# Substitutions in a minibinder against a PAAR domain protein

The starting design is an 83-residue minibinder that lays one of its strands alongside a strand of its target, a PAAR domain-containing protein from Paraburkholderia. All structures and binding changes described here are computed, not measured.

Target sequence: MSIRYDICNGDTTTAGGLVIATSTRDTLQHRAVAYEGDLVRCAKCNSTGKIVCNGAGARDRGPDGRMSALSGDWCVCNCSEPPRLIALQDRSGTHA

Starting design: DMMEKHFEILKELMEEFGLIPKGVRVFKIPPILIDPKSGKKIYRFALLRRRKDGSIRWLILEVKEDEDLNSEDHINELKSLRQ

Here is the predicted structure of the unmutated complex.
């Protein structure tokens, strides 16, 4: 039983990173919705990583077919252990 | 009642403008909140969609009293349910 929240531009990671989503078509509370492949600036390892979706299950997809990101997805960067995405909102998500 | 008024407008936006996928259920969420900055009432609605794998996609929409649900901001949030 899990609750996973949508990830948006400006959200963070367990390593203090910053999600960078630039969509103008898909927003939540004035912030762009993030998708797999979107960038994450990770200050801990001083690199720019990418969102990689974590877990099985249906995902919403954006207009270009990329899966929407959820809390707990990976930030694949130069950290030895990939940080996990943390949503700054609790109003939109999925119950599995 | 302003909450009922917003609820009816939201249903209209769902059906007449195609802004929300078919099968989305809309619920009113008590209690009514008070925005501490403005003192205005905040009404909340839960919009739920069941996926094929049995999971439930959800969105909680917050609307201040006297807000226009037809605004660009609200319409953009409703469009997120199509993802």
């Amino acid at each position: 039983m899990s609750i996973r929240y949508d990830i948006c531009n400006g959200d963070t990671t367990t390593a203090g990173g910053l999600v960078i989503a630039t969509s103008t078509r898909d927003t939540l509370q004035h912030r762009a919705v993030a998708y797999e492949g979107d960038l994450v600036r990770c200050a801990k390892c001083n690199s720019t990583g990418k969102i990689v979706c974590n877990g099985a299950g249906a995902r919403d997809r954006g207009p270009d077919g990329r899966m929407s990101a959820l809390s707990g997805d990976w930030c694949v960067c130069n950290c030895s252990e990939p940080p996990r995405l943390i949503a700054l909102q609790d109003r939109s998500g999925t119950h599995a | 009642d302003m909450m009922e008024k917003h609820f009816e407008i939201l249903k209209e936006l769902m059906e007449e403008f195609g802004l929300i996928p078919k099968g989305v259920r809309v619920f009113k969420i008590p209690p009514i909140l008070i925005d501490p900055k403005s003192g205005k009432k905040i009404y909340r609605f839960a919009l739920l969609r069941r996926r094929k794998d049995g999971s439930i996609r959800w969105l909680i929409l917050e609307v201040k009293e006297d807000e226009d649900l037809n605004s660009e901001d609200h319409i953009n949030e409703l469009k997120s349910l199509r993802q």

On the binder's fourth strand, Ile56, Trp58 and Ile60 form backbone hydrogen bonds with target His95, Gly93 and Arg91, respectively. Trp58 also lies across target Tyr5 and the stretch from Asp90 to His95, while binder Glu62 forms a salt bridge with target Arg91.

Binder Arg49, Arg51 and Arg57 pair with Asp60 in a target loop, and Arg57 also reaches target Asp6. Binder Asp53 hydrogen-bonds to the backbone of target Ala58. From the binder's second helix, Asp73 and Glu77 meet another target loop, at Leu28 to His30.

1. Is predicted binding gained or reduced with R49N+D53M? Result: Reduced. Binder Arg49 originally pairs with target Asp60, and binder Asp53 bonds to the backbone of target Ala58. With both charges removed, the variant cannot be placed reliably on the target. Either substitution could be responsible, and neither is kept.

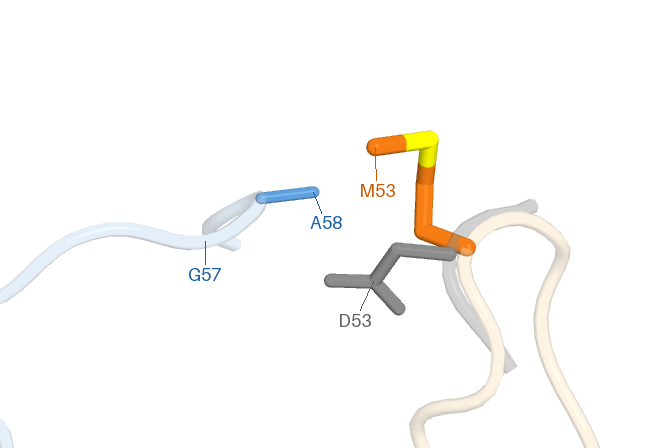
D53M beside target Gly57 and Ala58, with the old side chain in gray, the new one in orange and target residues in blue. In every panel, a dashed line is a polar contact in that particular model; the text goes by what most predictions agree on, which may be fewer bonds.

2. With R51N+W58K, would the binder be expected to hold the target more firmly? Result: No, much less firmly. The pair removes binder Arg51's salt bridge to target Asp60 and replaces the broad Trp58 ring, which covers the target strand, with a flexible, charged chain. No dependable binding arrangement emerges. Both losses plausibly matter, and the starting design stays.

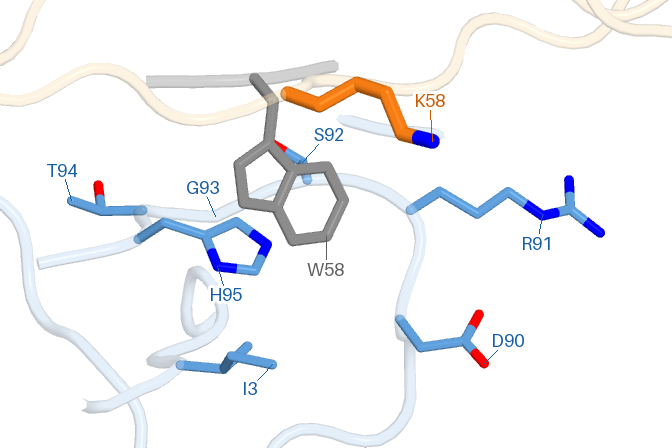
W58K overlaid on the earlier design's pose, with target Ile3 and Asp90 through His95.

3. Does R51K weaken or strengthen predicted binding to the target? Result: It weakens it. Binder Arg51 rests against target Ala58 and pairs with Asp60, whereas the lysine variant's placement is uncertain. Since lysine is also positive, the site probably depends on arginine's reach or its flat, hydrogen-bonding guanidinium group. Arg51 stays.

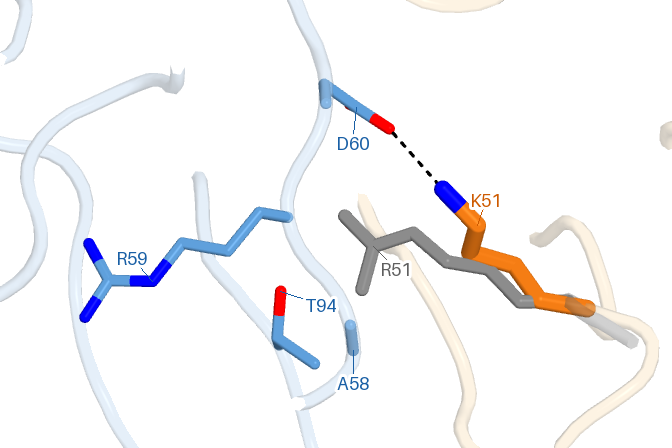
R51K with target Ala58, Arg59, Asp60 and Thr94.

4. Is modelled binding gained or reduced with D73S? Result: Neither; it is about unchanged. Binder Asp73 lies against target His30 and hydrogen-bonds to it, while serine only grazes that ring. The bond seems dispensable in this design, at least with a small polar replacement. The substitution is not carried forward.

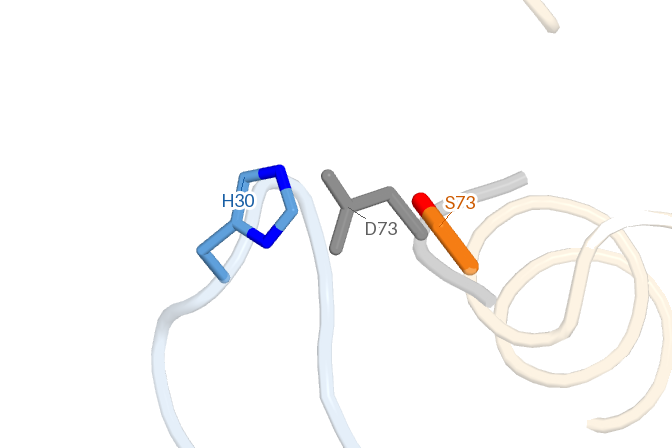
D73S beside target His30.

5. With D53R, would the binder be predicted to hold on more firmly? Result: No, less firmly. Asp53, in a binder loop, bonds to the backbone of target Ala58, and the arginine variant has no trustworthy pose. A long positive side chain may be unwelcome near target Arg59. Step 1 also fits a preference for aspartate, which stays.

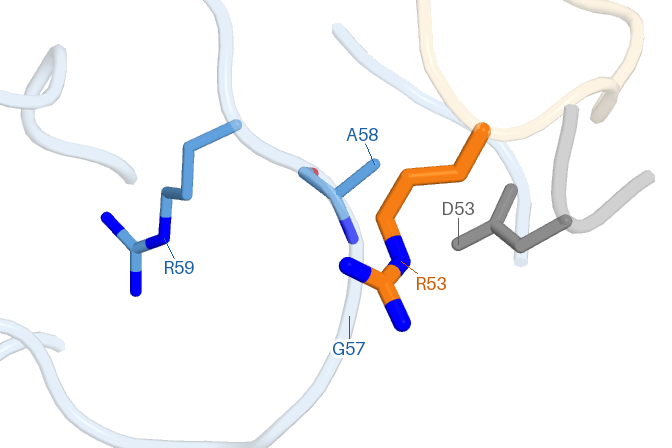
D53R overlaid on the earlier design's pose, with target Gly57, Ala58 and Arg59.

6. Does I56A weaken or strengthen computed binding? Result: It weakens it greatly. Binder Ile56 pairs with target His95 through the backbone, which alanine could also do in principle, yet the variant finds no well-defined position. Side chains branched at the beta carbon favor strands, so isoleucine may hold this segment in shape for pairing. Ile56 is retained.

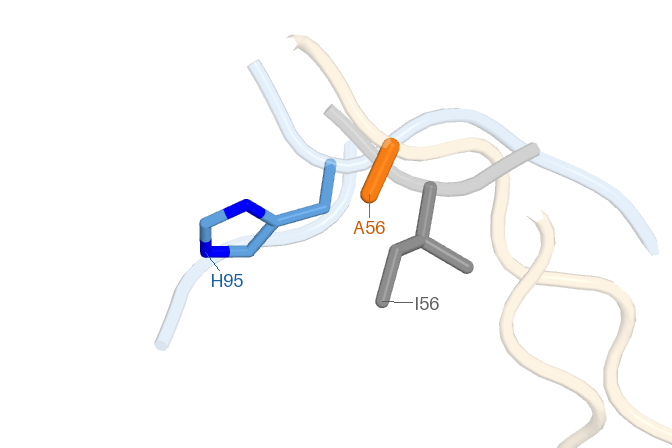
I56A beside target His95.

7. Is predicted binding gained or reduced with Q83I? Result: Gained. At the binder's C-terminus, Gln83 only brushes target Asp60 and Arg61, and isoleucine only brushes Asp60, so local contacts do not explain the gain. Elsewhere, binder Leu59 now meets target Ser92, and binder Ser80 hydrogen-bonds to target Thr27. Binder Arg57 loses its bond to target Ser92, and the second helix loses packing against target Leu28 and His30. This variant becomes the best design so far.

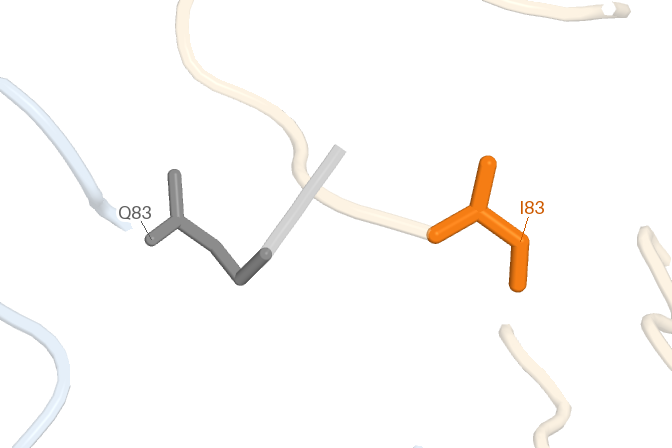
Q83I with the old binder overlaid on the new pose and no target residue near enough to draw.

8. With R57Y, would the binder be expected to grip the target more firmly? Result: No, far less firmly. Binder Arg57 forms salt bridges with target Asp6 and Asp60 and bonds to the backbone of Gly93. The tyrosine variant cannot be positioned with confidence, probably because a bulky, neutral ring cannot complement those acidic groups. Arg57 stays.

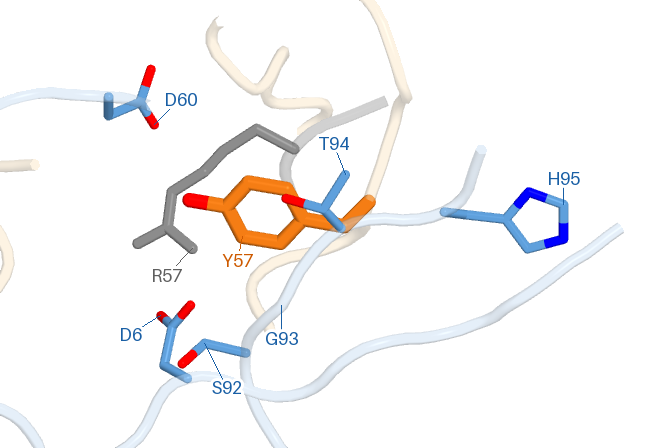
R57Y overlaid on the earlier design's pose, with target Asp6, Asp60 and Ser92 through His95.

9. Does V24W weaken or strengthen modelled binding? Result: It weakens it. Neither valine nor tryptophan at this binder loop position makes lasting contact with the target. Binder Arg51 and Arg57 even gain contacts with target Ala58 and Ser92, respectively, so the interface does not explain the loss. The large ring might disturb the binder's own fold. Val24 is retained.

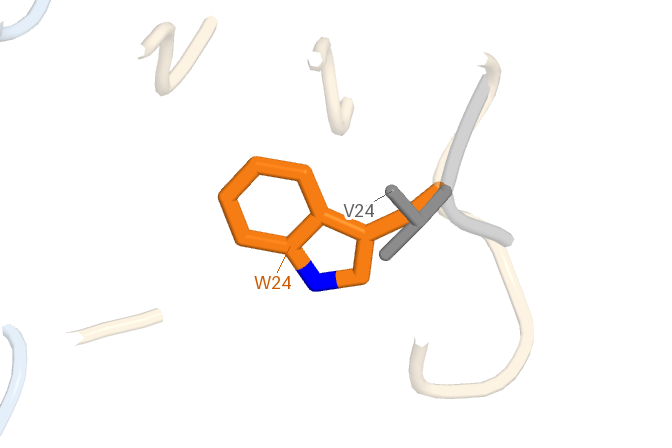
V24W, with no target residue near enough to draw.

10. Is computed binding gained or reduced with R51F+S55Y? Result: Greatly reduced. In the best design so far, Arg51 pairs with target Asp60 and bonds to Thr94, while binder Ser55 skims target Thr94 to Ala96. With aromatic rings at both positions, no reliable complex emerges. Losing the arginine is a likely cause, given step 3, but crowding by tyrosine may contribute. Neither substitution is kept.

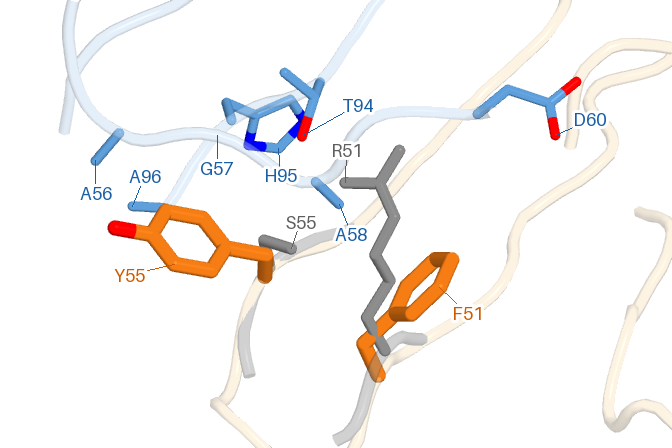
R51F+S55Y with target Ala56 through Ala58, Asp60 and Thr94 through Ala96.

11. With W58F, would the binder be predicted to hold the target more firmly? Result: Yes, more firmly. Like tryptophan, binder Phe58 covers target Tyr5 and Arg91 to Thr94 and keeps the backbone bond to Gly93. It trades contact with target Asp90 for the hydrophobic Ile3, which suggests that the smaller, less polar ring suits this patch better. Elsewhere, binder Asp73 engages target His30 and binder Arg82 meets target Asp60, while the contacts binder Leu59 and Ser80 gained in step 7 disappear. W58F is carried forward.

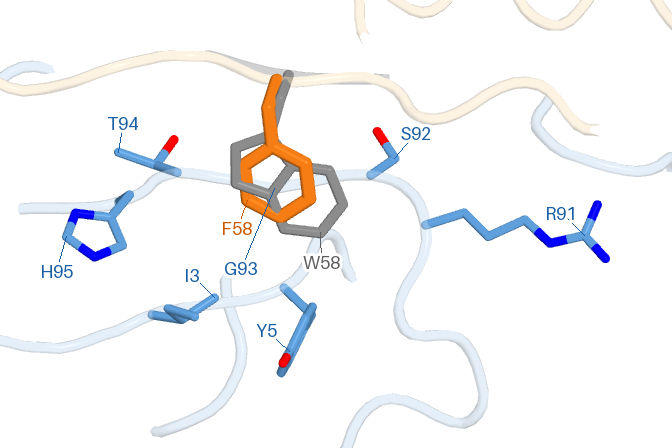
W58F with target Ile3, Tyr5 and Arg91 through His95.

12. Does S55Q+I56Y weaken or strengthen predicted binding? Result: It weakens it. Binder Gln55 sits more closely against target Thr94 than serine does, and binder Tyr56 preserves the backbone bond to target His95. However, the binder's arginines rearrange: Arg49 loses target Asp60 and Arg51 loses target Thr94, which now bonds to Arg57. That disturbance may outweigh the added packing, though it cannot be assigned to either substitution. Both are dropped.

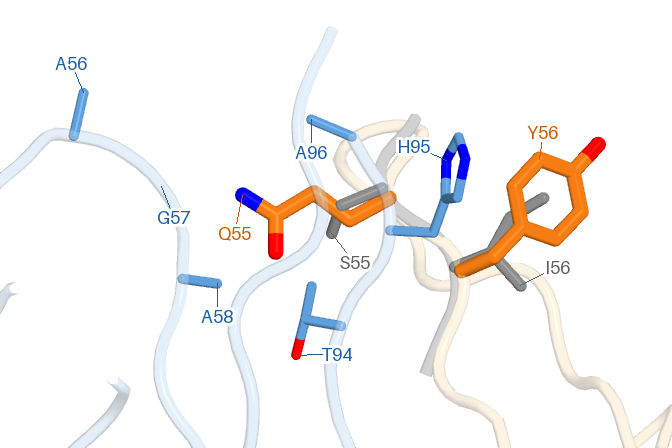
S55Q+I56Y with target Ala56 through Ala58 and Thr94 through Ala96.

13. Is modelled binding gained or reduced with E62Q? Result: Neither; it stays about level. Binder Gln62 still lies along target Arg91, with a hydrogen bond replacing glutamate's salt bridge. Binder Asp73 loses contact with target His30, and binder Arg82 with target Asp60. A negative charge at binder position 62 appears unnecessary, but the best design so far is unchanged.

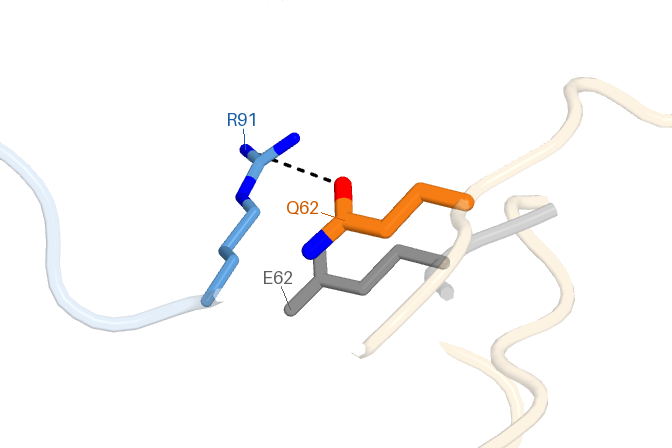
E62Q beside target Arg91.

14. With E62Q+I83N, would the binder be expected to hold on more firmly? Result: Yes, more firmly. Binder Gln62 stays against target Arg91 without the salt bridge. Binder Asn83 settles against target Asp60 and Arg61, a charged patch that isoleucine hardly reaches. Binder Arg51 adds packing and a hydrogen bond at target Ala58, while binder Arg82 lets go of target Asp26 and Asp60. Because E62Q alone changes little, the small polar asparagine probably supplies the gain, although it may depend on its partner. Both substitutions are carried forward.

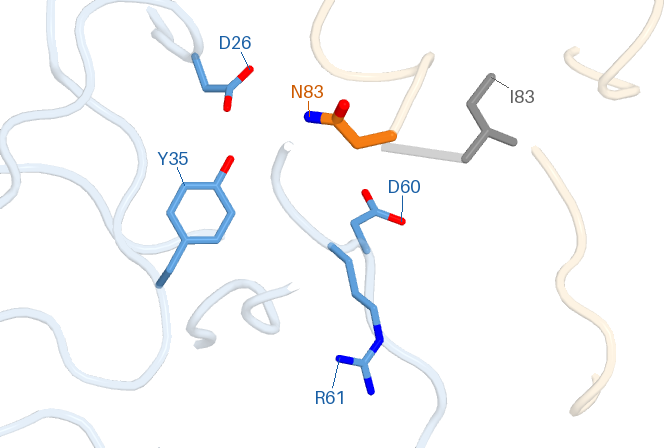
I83N with the old binder overlaid on the new pose, showing target Asp26, Tyr35, Asp60 and Arg61.

15. Does R57K+N83Q weaken or strengthen computed binding? Result: It weakens it. Binder Lys57 keeps the salt bridges to target Asp6 and Asp60 but lacks arginine's hydrogen bonds to target Ser92 and Gly93. Binder Gln83 retains target Asp60 but loses Arg61, and binder Arg51 loses its bond to target Ala58. Either conservative substitution could account for the decline, and neither is kept.

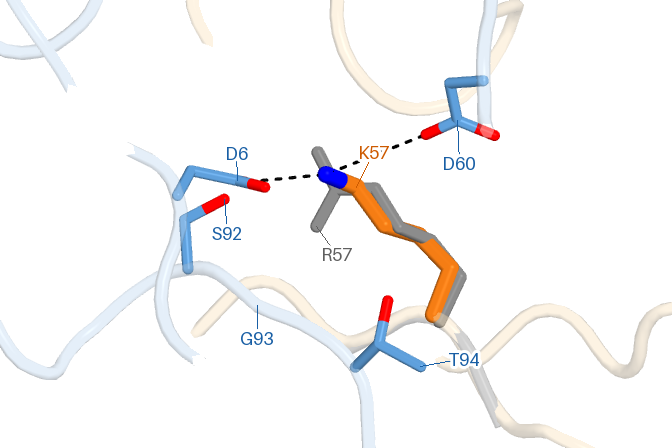
R57K with target Asp6, Asp60 and Ser92 through Thr94.

16. Is predicted binding gained or reduced with D73E? Result: Reduced. Binder Asp73 touches and hydrogen-bonds to target His30, whereas glutamate finds no stable partner on the target. A new bond from binder Gln62 to target Arg91 does not compensate. Since serine is tolerated in step 4, albeit in an earlier design, extra length may matter more than the lost bond. Asp73 stays.

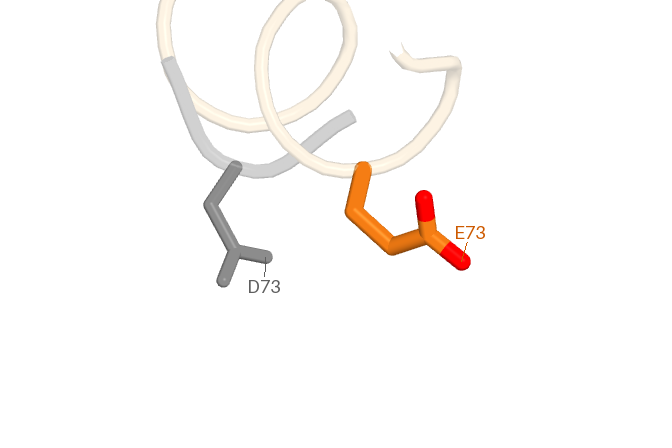
D73E with the old binder overlaid on the new pose and no target residue near enough to draw.

17. With Q62E+D73R, would the binder be predicted to grip more firmly? Result: No, much less firmly. Binder Glu62 restores the salt bridge to target Arg91, binder Arg73 touches target His30 without aspartate's hydrogen bond, and binder Glu77 gains a bond to the backbone of target Gln29. These contacts do not explain so large a loss. Glutamate and glutamine perform alike in step 13, so suspicion falls on the long, positive Arg73, though it is not tested alone. The pair is dropped.

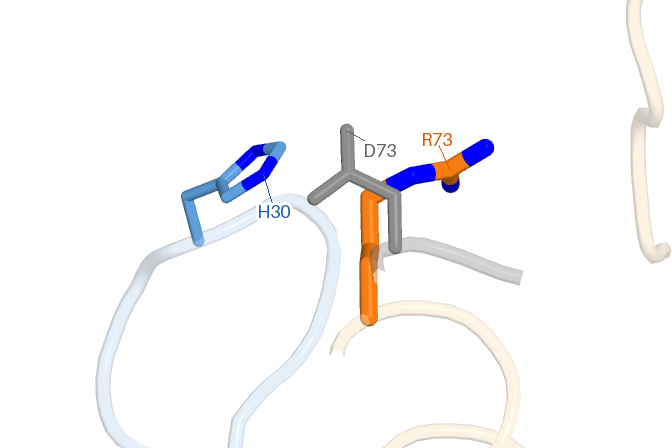
D73R beside target His30.

18. Does R51M weaken or strengthen modelled binding? Result: It weakens it. Binder Arg51 lies against target Ala58 and Arg59, pairs with Asp60, and hydrogen-bonds to Ala58 and Thr94. Methionine keeps only the packing against Ala58. Binder Arg49 also loses target Asp60, and binder Asp53 loses target Ala58. Although binder Ser55 and Arg57 form new bonds, the pattern suggests that Arg51 organizes a polar network that a nonpolar chain cannot sustain. Arg51 is retained.

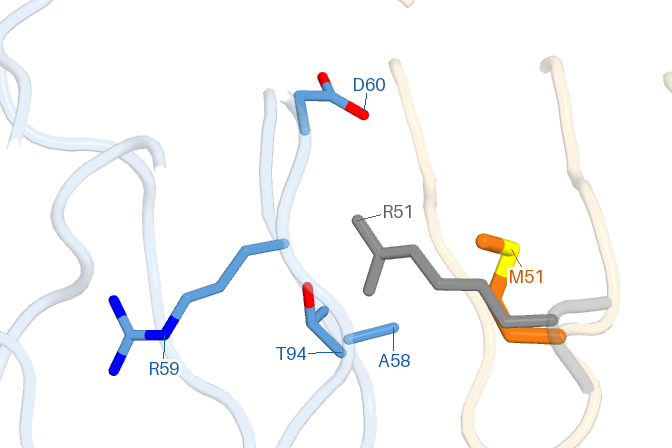
R51M with target Ala58, Arg59, Asp60 and Thr94.

19. Is computed binding gained or reduced with Q62I? Result: Reduced. Glutamine and isoleucine at this binder position both rest against target Arg91, so the contacts offer no clear reason. An unbranched side chain with a polar tip, as in glutamine or glutamate, may be a better neighbor for the charged arginine. Gln62 stays.

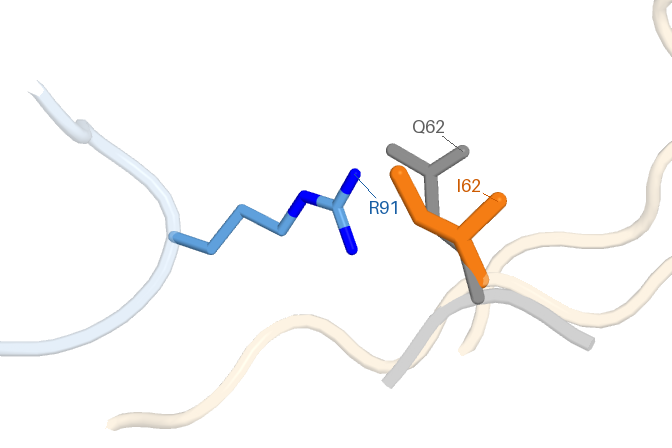
Q62I beside target Arg91.

The best design overall comes from step 14 and differs from the start by W58F+E62Q+Q83N. It is predicted to bind far better than the starting design, and its interface is modelled with confidence.

Final design: DMMEKHFEILKELMEEFGLIPKGVRVFKIPPILIDPKSGKKIYRFALLRRRKDGSIRFLILQVKEDEDLNSEDHINELKSLRN

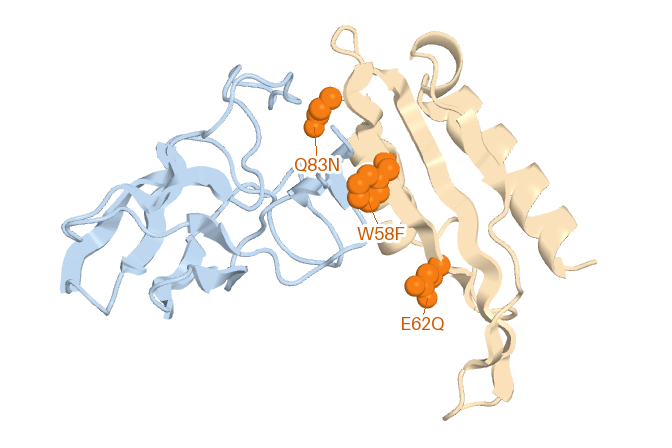
The whole final complex, with the target in pale blue, the binder in pale orange and the side chains of W58F+E62Q+Q83N as orange spheres.

What does this target want from a binder? The predictions favor a strand that pairs with target Arg91, Gly93 and His95 through binder positions 60, 58 and 56. Isoleucine fares best at 56, perhaps by supporting the strand. At 58, phenylalanine outperforms tryptophan, covering the target strand along with Ile3 and Tyr5.

They also favor binder arginines at 49, 51 and 57 around target Asp60, with binder Asp53 close by. The evidence is firmest at 51 and 57, where arginine supplies hydrogen bonds as well as charge. Around the binder's edges, the preferences are glutamine or glutamate at 62, a short polar residue at 73 facing target His30, and probably asparagine at 83 against target Asp60 and Arg61.

The predictions argue against replacing those arginines, even with lysine, and against alanine at 56, arginine at 53, isoleucine at 62, longer side chains at 73 and tryptophan at 24.